Designing a minibinder for a PadR family regulator

The target is a DNA-binding PadR family transcriptional regulator from Actinomycetes.

Target sequence: MWIDVLLLAKLAERPRHGYELRKQVEESSGRALSNNSLYPALRRFAEAGAVTRTAQQQEGRPPRHVYTITDVGRELLHDLLAELPAELAGDPAEFLARLAGFGRLEPAERLRVLDAREKAVAAQRERLAKLGTGQVGPWSRLVLAEVRRRAEHEQDWLASLRTRAEQVSPELSPEHFPEHFPEEDSR

Starting binder sequence: SFVDRIEKRFKNMSDEEKEEFLKQLYNLLKNYPRFLKNIPRIFEIFKKYGVDPEVFEEFKEKVKELLE

Structure prediction before any mutation:
């Protein structure tokens, strides 16, 4: 689950309470995160020894919980980053969460994740190529055309990532990756 | 690999850190069974780097129950 990857990655940076952790995961993923996704994942990590939870007393308010990753949790994070299971490889969120953590992986591990993602995108493109369009309405044809265009773009983008993924850091620096979102740095 | 990374961590741990690590690792194995395939090599690491014999035996018994 992409949520598990991002939660552990944020806790690997420093201890955090749940409110802060939710905010950080939302900011790093660009996706809204519900408490129904966040706290069950944190509970599973605590039960698995991957995270410790401690109560922090607050004046005049109920205690808040601080979460801290353990050494076992850091190894779980690495395992989650290093593999993209076939059943998840079709979900861009699962791939992107792992891509964000490529700095923690060896080049061979990065390439394995890319191979899994590329295989899923190629399979999607094959399915789209086999679809007939004469039985669907014009709005559905518009959707199918856009989905095909996105899959082609995704395949090209993944190919472009492969060269960077093969490199052994520290040669990767800010000038080789965007420092800002393109819309924010459109000058 | 997972096992290679465990070995690197374990090599540098104090006796107290090793005991805590085994407790946390047991909970990981219980909740993430895909790591159970690594048990034979994990046992070799614990044997190689010296875990308290009573702690190691308790860990082995608890893991044996997971494999049943």
């Amino acid at each position: 689950m992409w949520i598990d990857v991002l939660l552990l990655a944020k806790l690997a940076e420093r201890p955090r309470h749940g409110y802060e952790l939710r905010k950080q995961v939302e900011e790093s993923s660009g996706r809204a995160l519900s408490n129904n996704s966040l706290y069950p994942a944190l509970r599973r990590f605590a039960e698995a020894g991957a995270v410790t939870r401690t109560a922090q007393q607050q004046e005049g308010r109920p205690p808040r919980h601080v979460y801290t990753i353990t050494d076992v949790g850091r190894e779980l994070l690495h395992d989650l980053l290093a593999e993209l299971p076939a059943e998840l490889a079709g979900d861009p969120a699962e791939f992107l969460a792992r891509l964000a953590g490529f700095g923690r992986l060896e080049p061979a591990e990065r390439l394995r994740v890319l191979d899994a993602r590329e295989k899923a995108v190629a399979a999607q493109r094959e399915r789209l190529a086999k679809l007939g369009t004469g039985q669907v309405g014009p709005w559905s044809r518009l959707v199918l055309a856009e989905v095909r265009r996105r899959a082609e773009h995704e395949q090209d983008w993944l190919a472009s990532l492969r060269t960077r993924a093969e490199q052994v850091s520290p040669e990767l620096s800010p000038e080789h990756f965007p420092e800002h979102f393109p819309e924010e740095d459109s000058r | 690999s997972f096992v290679d990374r465990i070995e690197k961590r374990f090599k540098n741990m104090s006796d107290e850190e090793k005991e805590e690590f085994l407790k946390q690792l047991y909970n990981l194995l219980k909740n993430y069974p895909r790591f159970l395939k690594n048990i034979p090599r994990i046992f070799e690491i614990f044997k190689k780097y010296g875990v308290d014999p009573e702690v190691f035996e308790e860990f082995k018994e608890k893991v044996k129950e997971l494999l049943e």

All structures and outcomes here are computed predictions, and none has been tested experimentally.

The first mutant changes binder Asn27 to Gln and Leu29 to Val, both in the second helix. In the starting design, our initial template, Asn27 rests against the target's Ala48 and Leu29 makes no lasting contact with the target. The pair is predicted to weaken binding. Gln27 still touches Ala48 and Val29 remains outside the interface, so the contacts offer little explanation. Valine suits helices less well than leucine, but neither substitution can be singled out.

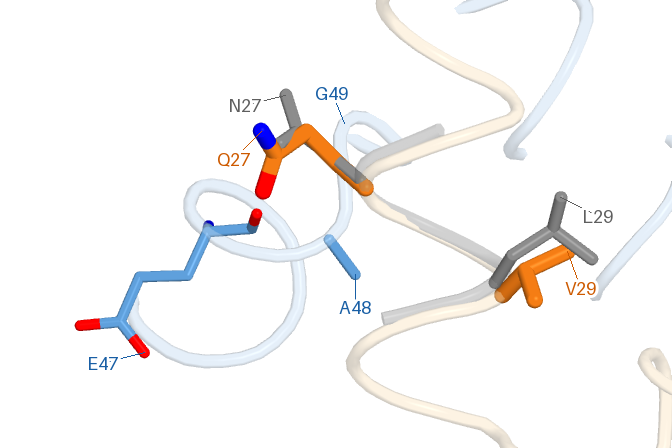
Asn27 to Gln and Leu29 to Val near target Glu47, Ala48 and Gly49, with old side chains in gray, new ones in orange and target residues in blue. Only one of the repeated predictions is pictured each time, with dashes for its possible hydrogen bonds; the text counts only contacts that most of the models share.

In the binder's first helix, Ile6 goes to Asp and Arg9 to Gln. Ile6 lies against target Glu75, while Arg9 forms salt bridges with Asp71 and Glu75 and sits near the target's Arg74. In this variant, the predicted bond with the target is weaker than in the template. Neither new residue holds a contact, the binder shifts, and its Arg5 leaves target His78. Removing a positive charge and adding a negative one probably suits this acidic surface poorly.

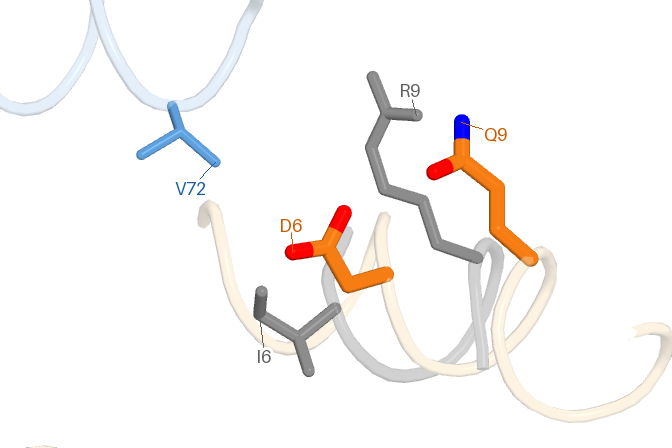
Ile6 to Asp and Arg9 to Gln with target Val72, the old binder laid onto the new pose.

Next is binder Asn31 to Tyr. The asparagine, in the second helix, hydrogen bonds to the backbone of target Glu47 and touches Ala48. Versus the template, the mutant is predicted to bind worse. Tyr31 lies against both residues and still hydrogen bonds to Glu47, but the original backbone bond is gone. A short amide may simply fit this spot better than a large ring.

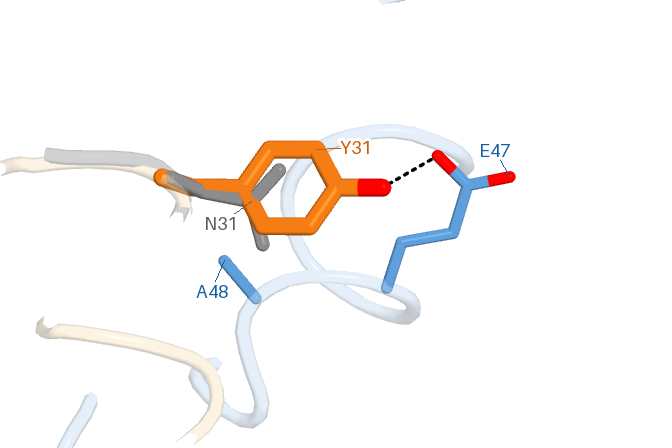
Asn31 to Tyr beside target Glu47 and Ala48.

Binder Leu28, also in the second helix, becomes Glu. The leucine nestles against target Val72 and Leu76, and its backbone hydrogen bonds to that of Ala48. This substitution is predicted to weaken binding severely. No reliable binding arrangement emerges, probably because a charged carboxylate is costly to bury against a hydrophobic patch.

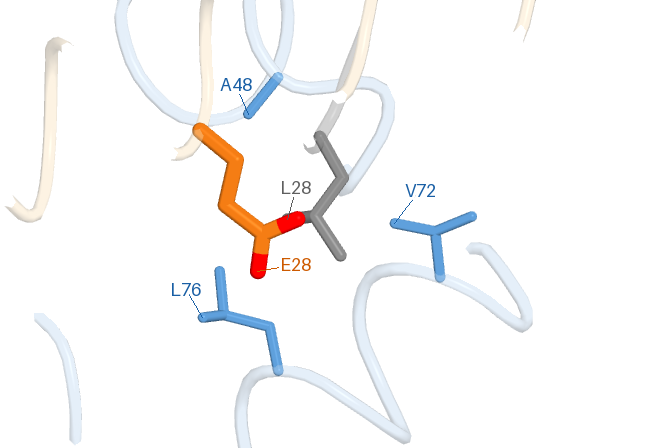
Leu28 to Glu with target Ala48, Val72 and Leu76.

One helical turn earlier, binder Gln24 changes to Arg. The glutamine touches target Thr70 and Val72. In the Arg24 variant, the modelled bond with the target is stronger than in the template. Arginine keeps those contacts and adds a salt bridge to target Asp71, while binder Arg9 gives up its own bridge to that residue. The long side chain seems well placed to lie along the surface and reach the acid with its tip. This mutant becomes the template.

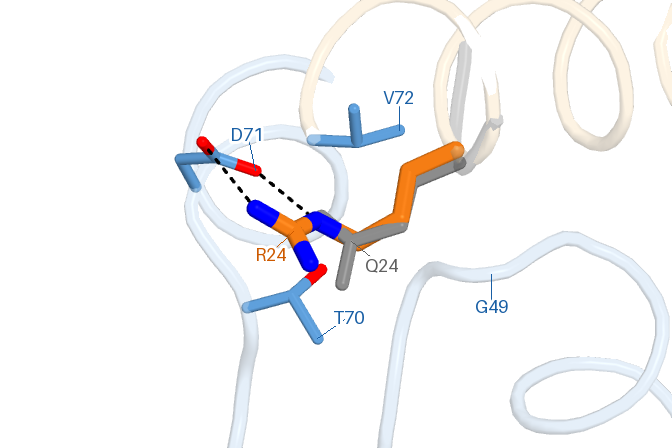
Gln24 to Arg among target Gly49, Thr70, Asp71 and Val72.

The next mutant combines binder Arg9 to Lys with Phe35 to Asn. Arg9 now touches target Asp71 and forms a salt bridge with Glu75, and Phe35, in the third helix, lies against target Leu76 and Asp79. Versus the template, the pair is expected to bind much worse. The binder has no dependable placement. Asparagine gives up the ring covering Leu76 and lysine offers fewer hydrogen bonds than arginine, so either or both could be responsible.

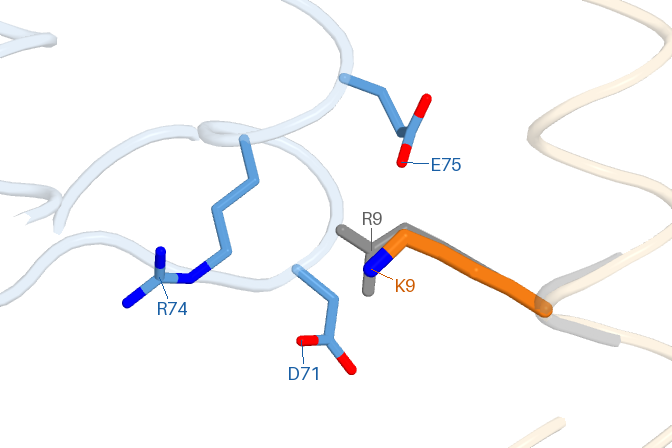
Arg9 to Lys near target Asp71, Arg74 and Glu75.

Binder Arg5 goes to Lys. From the first helix, this arginine leans on target Glu75 and His78, forming a salt bridge with the former and a hydrogen bond with the latter. The substitution sharply weakens predicted binding. No trustworthy complex is found even though the charge is preserved. That suggests the position depends on arginine's reach and its flat guanidinium group, which can engage several partners at once.

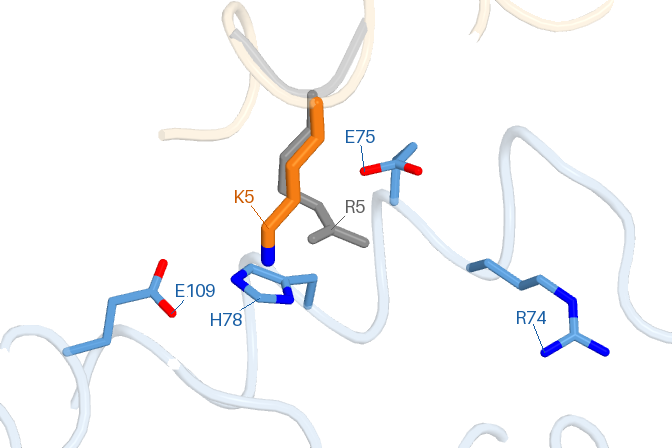
Arg5 to Lys with target Arg74, Glu75, His78 and Glu109, the variant laid onto the earlier design's pose.

Binder Arg5 to Gln is paired with Leu28 to Tyr, altering both the link to target Glu75 and His78 and the contact with Val72 and Leu76. In this variant, the computed bond is far weaker than in the template. The binder's position becomes uncertain. Glutamine cannot form a salt bridge, and tyrosine may be too bulky or polar for the leucine's place, but their effects cannot be separated.

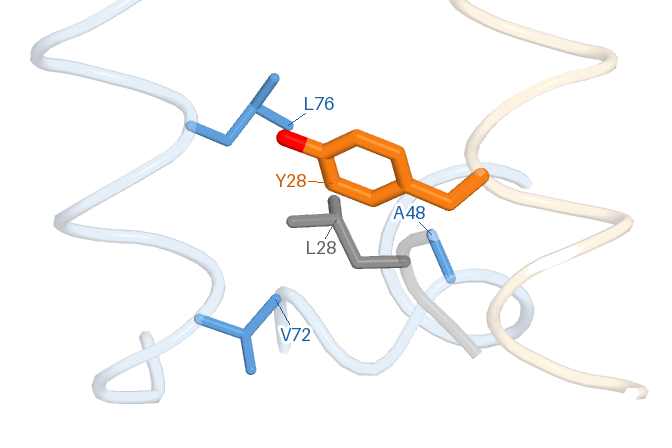
Leu28 to Tyr with target Ala48, Val72 and Leu76.

In the binder's second helix, Phe21 becomes Glu. Its ring sits against target Asp71 and Val72. Versus the template, this mutant is predicted to bind far worse. Glu21 makes no lasting contact, and the binder moves, pulling its Phe2 off target Glu75 and its Arg5 off His78. The likely cost is twofold: Val72 loses hydrophobic cover, and a negative charge is introduced near Asp71.

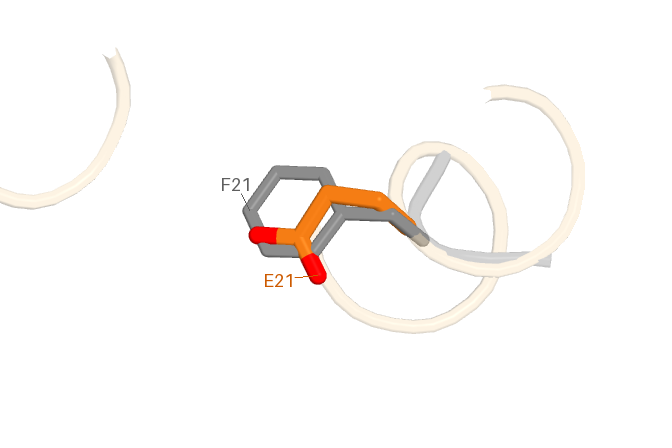
Phe21 to Glu, with the old binder laid onto the new pose and no target residue close enough to be drawn.

Binder Arg5, the partner of target Glu75 and His78, now changes to Leu. This is predicted to weaken binding. The binder settles differently, with Leu5 against target Asp71 and Val72, and binder Arg9 trades its salt bridge with Glu75 for one with Asp71. Leucine finds somewhere to pack, but apparently that cannot replace the arginine's polar interactions.

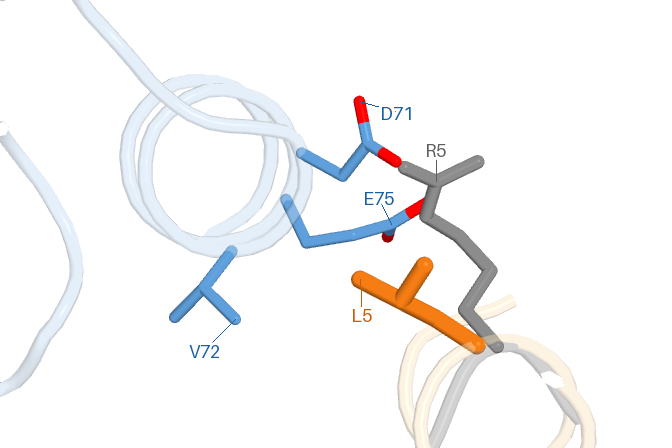
Arg5 to Leu with target Asp71, Val72 and Glu75, the old binder laid onto the new pose.

Another mutant changes binder Arg5 to Phe, placing a ring where the template engages target Glu75 and His78. In this variant, the expected bond with the target is weaker than in the template. The binder shifts, Phe5 lies against target Asp71, Val72 and Glu75, and binder Phe2 and Arg9 both lose Glu75. As with leucine, nonpolar contact seems a poor exchange for pairing with that acid.

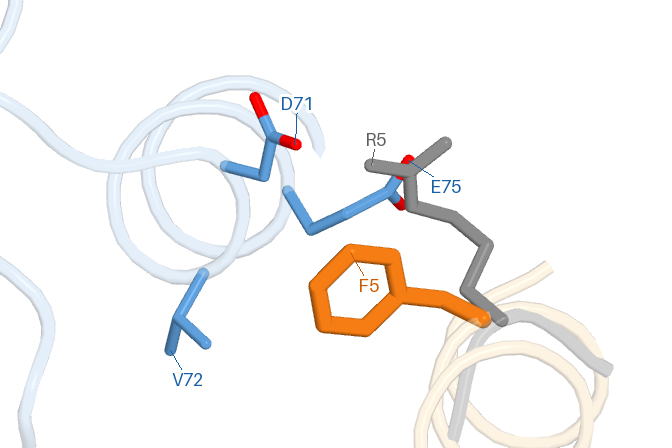
Arg5 to Phe with target Asp71, Val72 and Glu75, the old binder laid onto the new pose.

Binder Arg24 goes to Met. The arginine runs along target Thr70 and Val72 and forms a salt bridge with Asp71. Versus the template, the mutant is predicted to bind much worse. It yields no convincing placement on the target. Lost charge is unlikely to be the whole story, since the neutral glutamine was tolerated here, so the position may need a polar tip that methionine lacks.

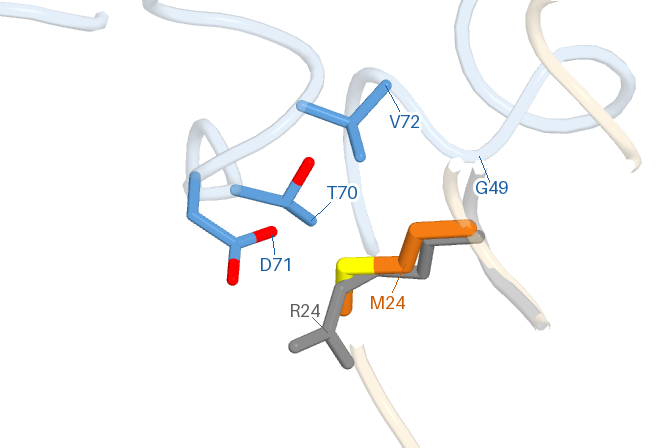
Arg24 to Met with target Gly49, Thr70, Asp71 and Val72, the variant laid onto the earlier design's pose.

Binder Phe10 and Phe35 both become Tyr. Phe10, in the first helix, has no regular contact with the target, while Phe35 rests on target Leu76 and Asp79. Together the substitutions improve predicted binding. Tyr35 keeps the ring's contacts and adds a hydrogen bond to Asp79, and Tyr10 stays off the target. Elsewhere, binder Phe2 reaches target Asp79, Ile6 touches Glu75, and Arg34 gains a salt bridge with Glu83. The hydroxyl on Tyr35 is a plausible cause, though it is not tested alone. Both tyrosines join the template.

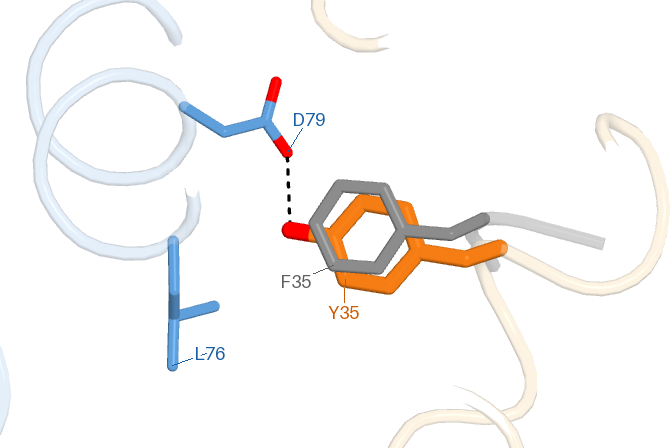
Phe35 to Tyr beside target Leu76 and Asp79.

Next come binder Asn27 to Trp and Leu28 to Phe. Asn27 touches target Ala48, and Leu28 combines a backbone hydrogen bond to Ala48 with packing against Val72 and Leu76. In this variant, the modelled bond is much weaker than in the template. Trp27 touches Glu47 instead, and Phe28 keeps the same neighbors but loses the backbone bond. Binder Phe2 also comes off target Glu75 and Asp79. The added bulk, from one ring or both, may keep the helix from seating closely.

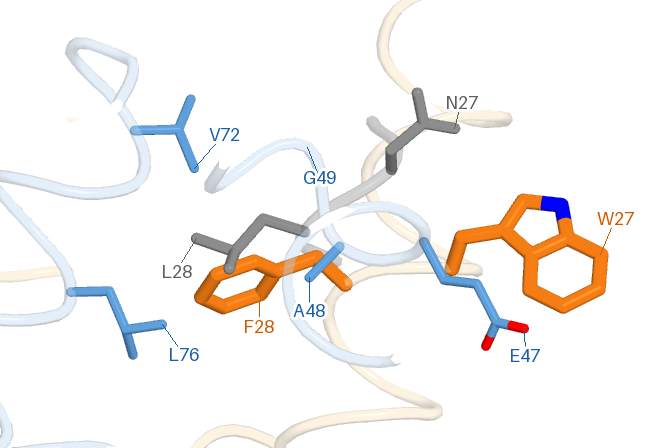
Asn27 to Trp and Leu28 to Phe among target Glu47, Ala48, Gly49, Val72 and Leu76.

Binder Asp15, in the second helix and without any steady target contact, changes to Pro. Versus the template, this mutant is predicted to bind about equally well. Pro15 also stays clear of the target. Proline often disrupts helices but tends to be tolerated near their beginnings, which may apply here. The template keeps Asp15.

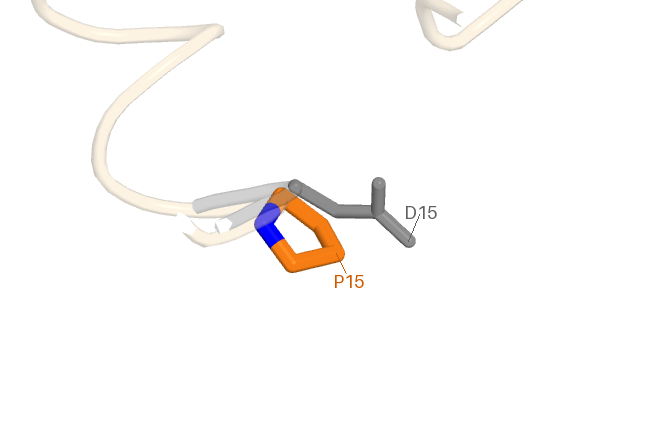
Asp15 to Pro, with no target residue close enough to be drawn.

Binder Arg24 becomes Tyr. In the current template it touches target Gly49, Thr70 and Val72 and pairs with Asp71. The substitution is predicted to weaken binding. The binder shifts, leaving Tyr24 against target Glu47, Ala48 and Gly49, and binder Phe2 loses its hold on Glu75 and Asp79. Tyrosine has a polar tip, but its rigid ring probably cannot follow the path that glutamine and arginine take along Thr70 and Val72.

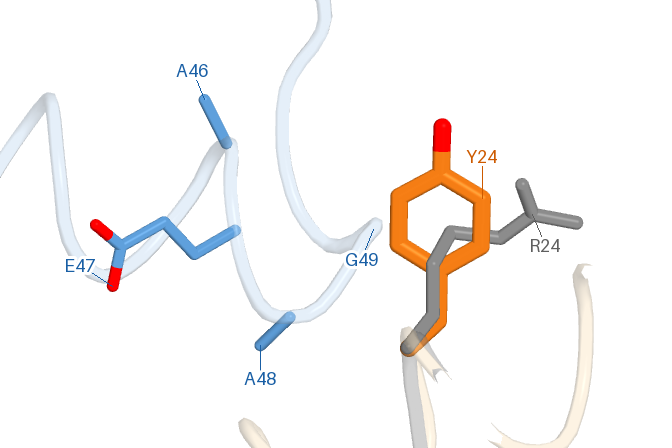
Arg24 to Tyr near target Ala46, Glu47, Ala48 and Gly49, the old binder laid onto the new pose.

Binder Asn27, which rests against target Ala48, changes to Lys. In the Lys27 variant, the predicted bond with the target is stronger than in the template. Lysine keeps Ala48 and extends to Gly49. Binder Arg5 gains a salt bridge with target Asp79 and loses its hydrogen bond to His78, while Arg34 lets go of Asp79 and Ile6 leaves Glu75. Lys27 forms no salt bridge itself, so the gain may come from added packing, a broad attraction to this acidic face, or the rearrangement. It is carried into the template.

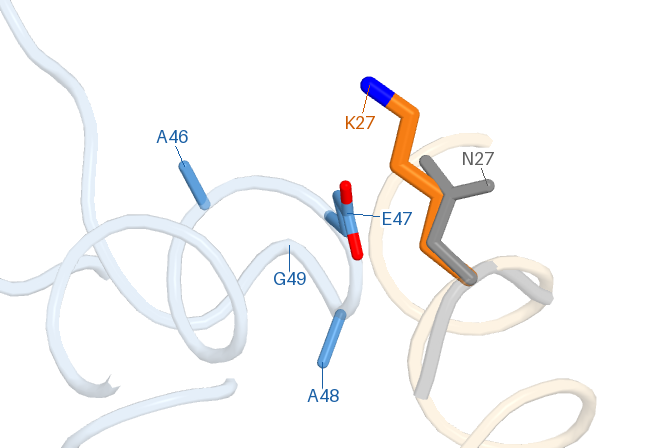
Asn27 to Lys beside target Ala46, Glu47, Ala48 and Gly49.

Binder Arg5 goes to Tyr. The arginine now forms salt bridges with target Glu75 and Asp79 while lying against His78. Versus the template, the mutant is expected to bind far worse. No reliable complex is obtained. A neutral hydroxyl presumably cannot stand in for a guanidinium group shared between acids, although the contacts do not explain why tyrosine costs so much.

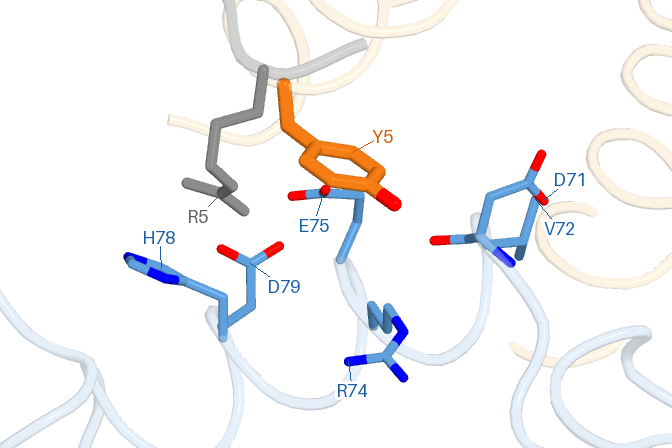
Arg5 to Tyr with target Asp71, Val72, Arg74, Glu75, His78 and Asp79, the variant laid onto the earlier design's pose.

The best design overall carries Phe10 to Tyr, Gln24 to Arg, Asn27 to Lys and Phe35 to Tyr. It is predicted to bind far better than the starting design, and its interface is modelled with confidence.

Final binder sequence: SFVDRIEKRYKNMSDEEKEEFLKRLYKLLKNYPRYLKNIPRIFEIFKKYGVDPEVFEEFKEKVKELLE

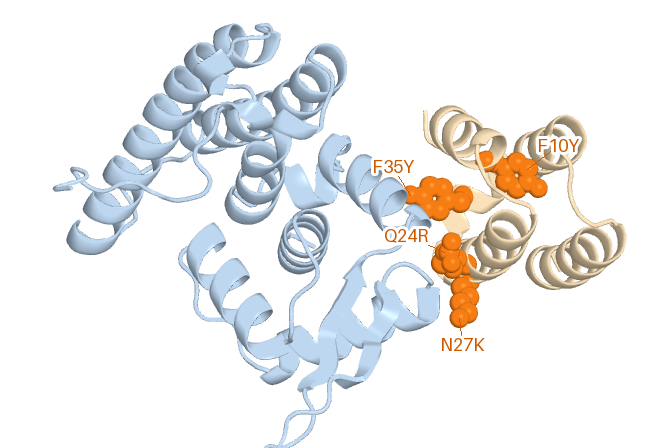
The whole final complex, with the target in pale blue, the binder in pale orange and side chains that differ from the start as orange spheres.

The predictions favor a binder that covers the target's hydrophobic Ala48, Val72 and Leu76 and meets the surrounding acids with positive charge. At the center, they favor binder Leu28 against Val72 and Leu76, with its backbone bonded to Ala48. Flanking it are the rings of Phe21 on Val72, Tyr32 on Ala48 and Leu76, and Tyr35 on Leu76, the last also hydrogen bonding to Asp79.

Around that center, the preference is for arginine. Binder Arg5 pairs with target Glu75 and Asp79, and every replacement tried lowers predicted binding, even lysine. Arg24 pairs with Asp71 and outperforms glutamine, methionine and tyrosine. Arg9 pairs with Glu75 and Arg34 with Glu83, though neither was changed in isolation. Beside the target's Glu47 to Gly49 stretch, the models prefer a slender lysine at binder position 27 and a short asparagine at 31.

The predictions argue against acidic side chains at binder positions 21 and 28, and against trading the arginines at 5 and 24 for hydrophobic or aromatic residues. They also discourage large rings at 27, 28 and 31, although the evidence at 27 and 28 comes only from paired substitutions.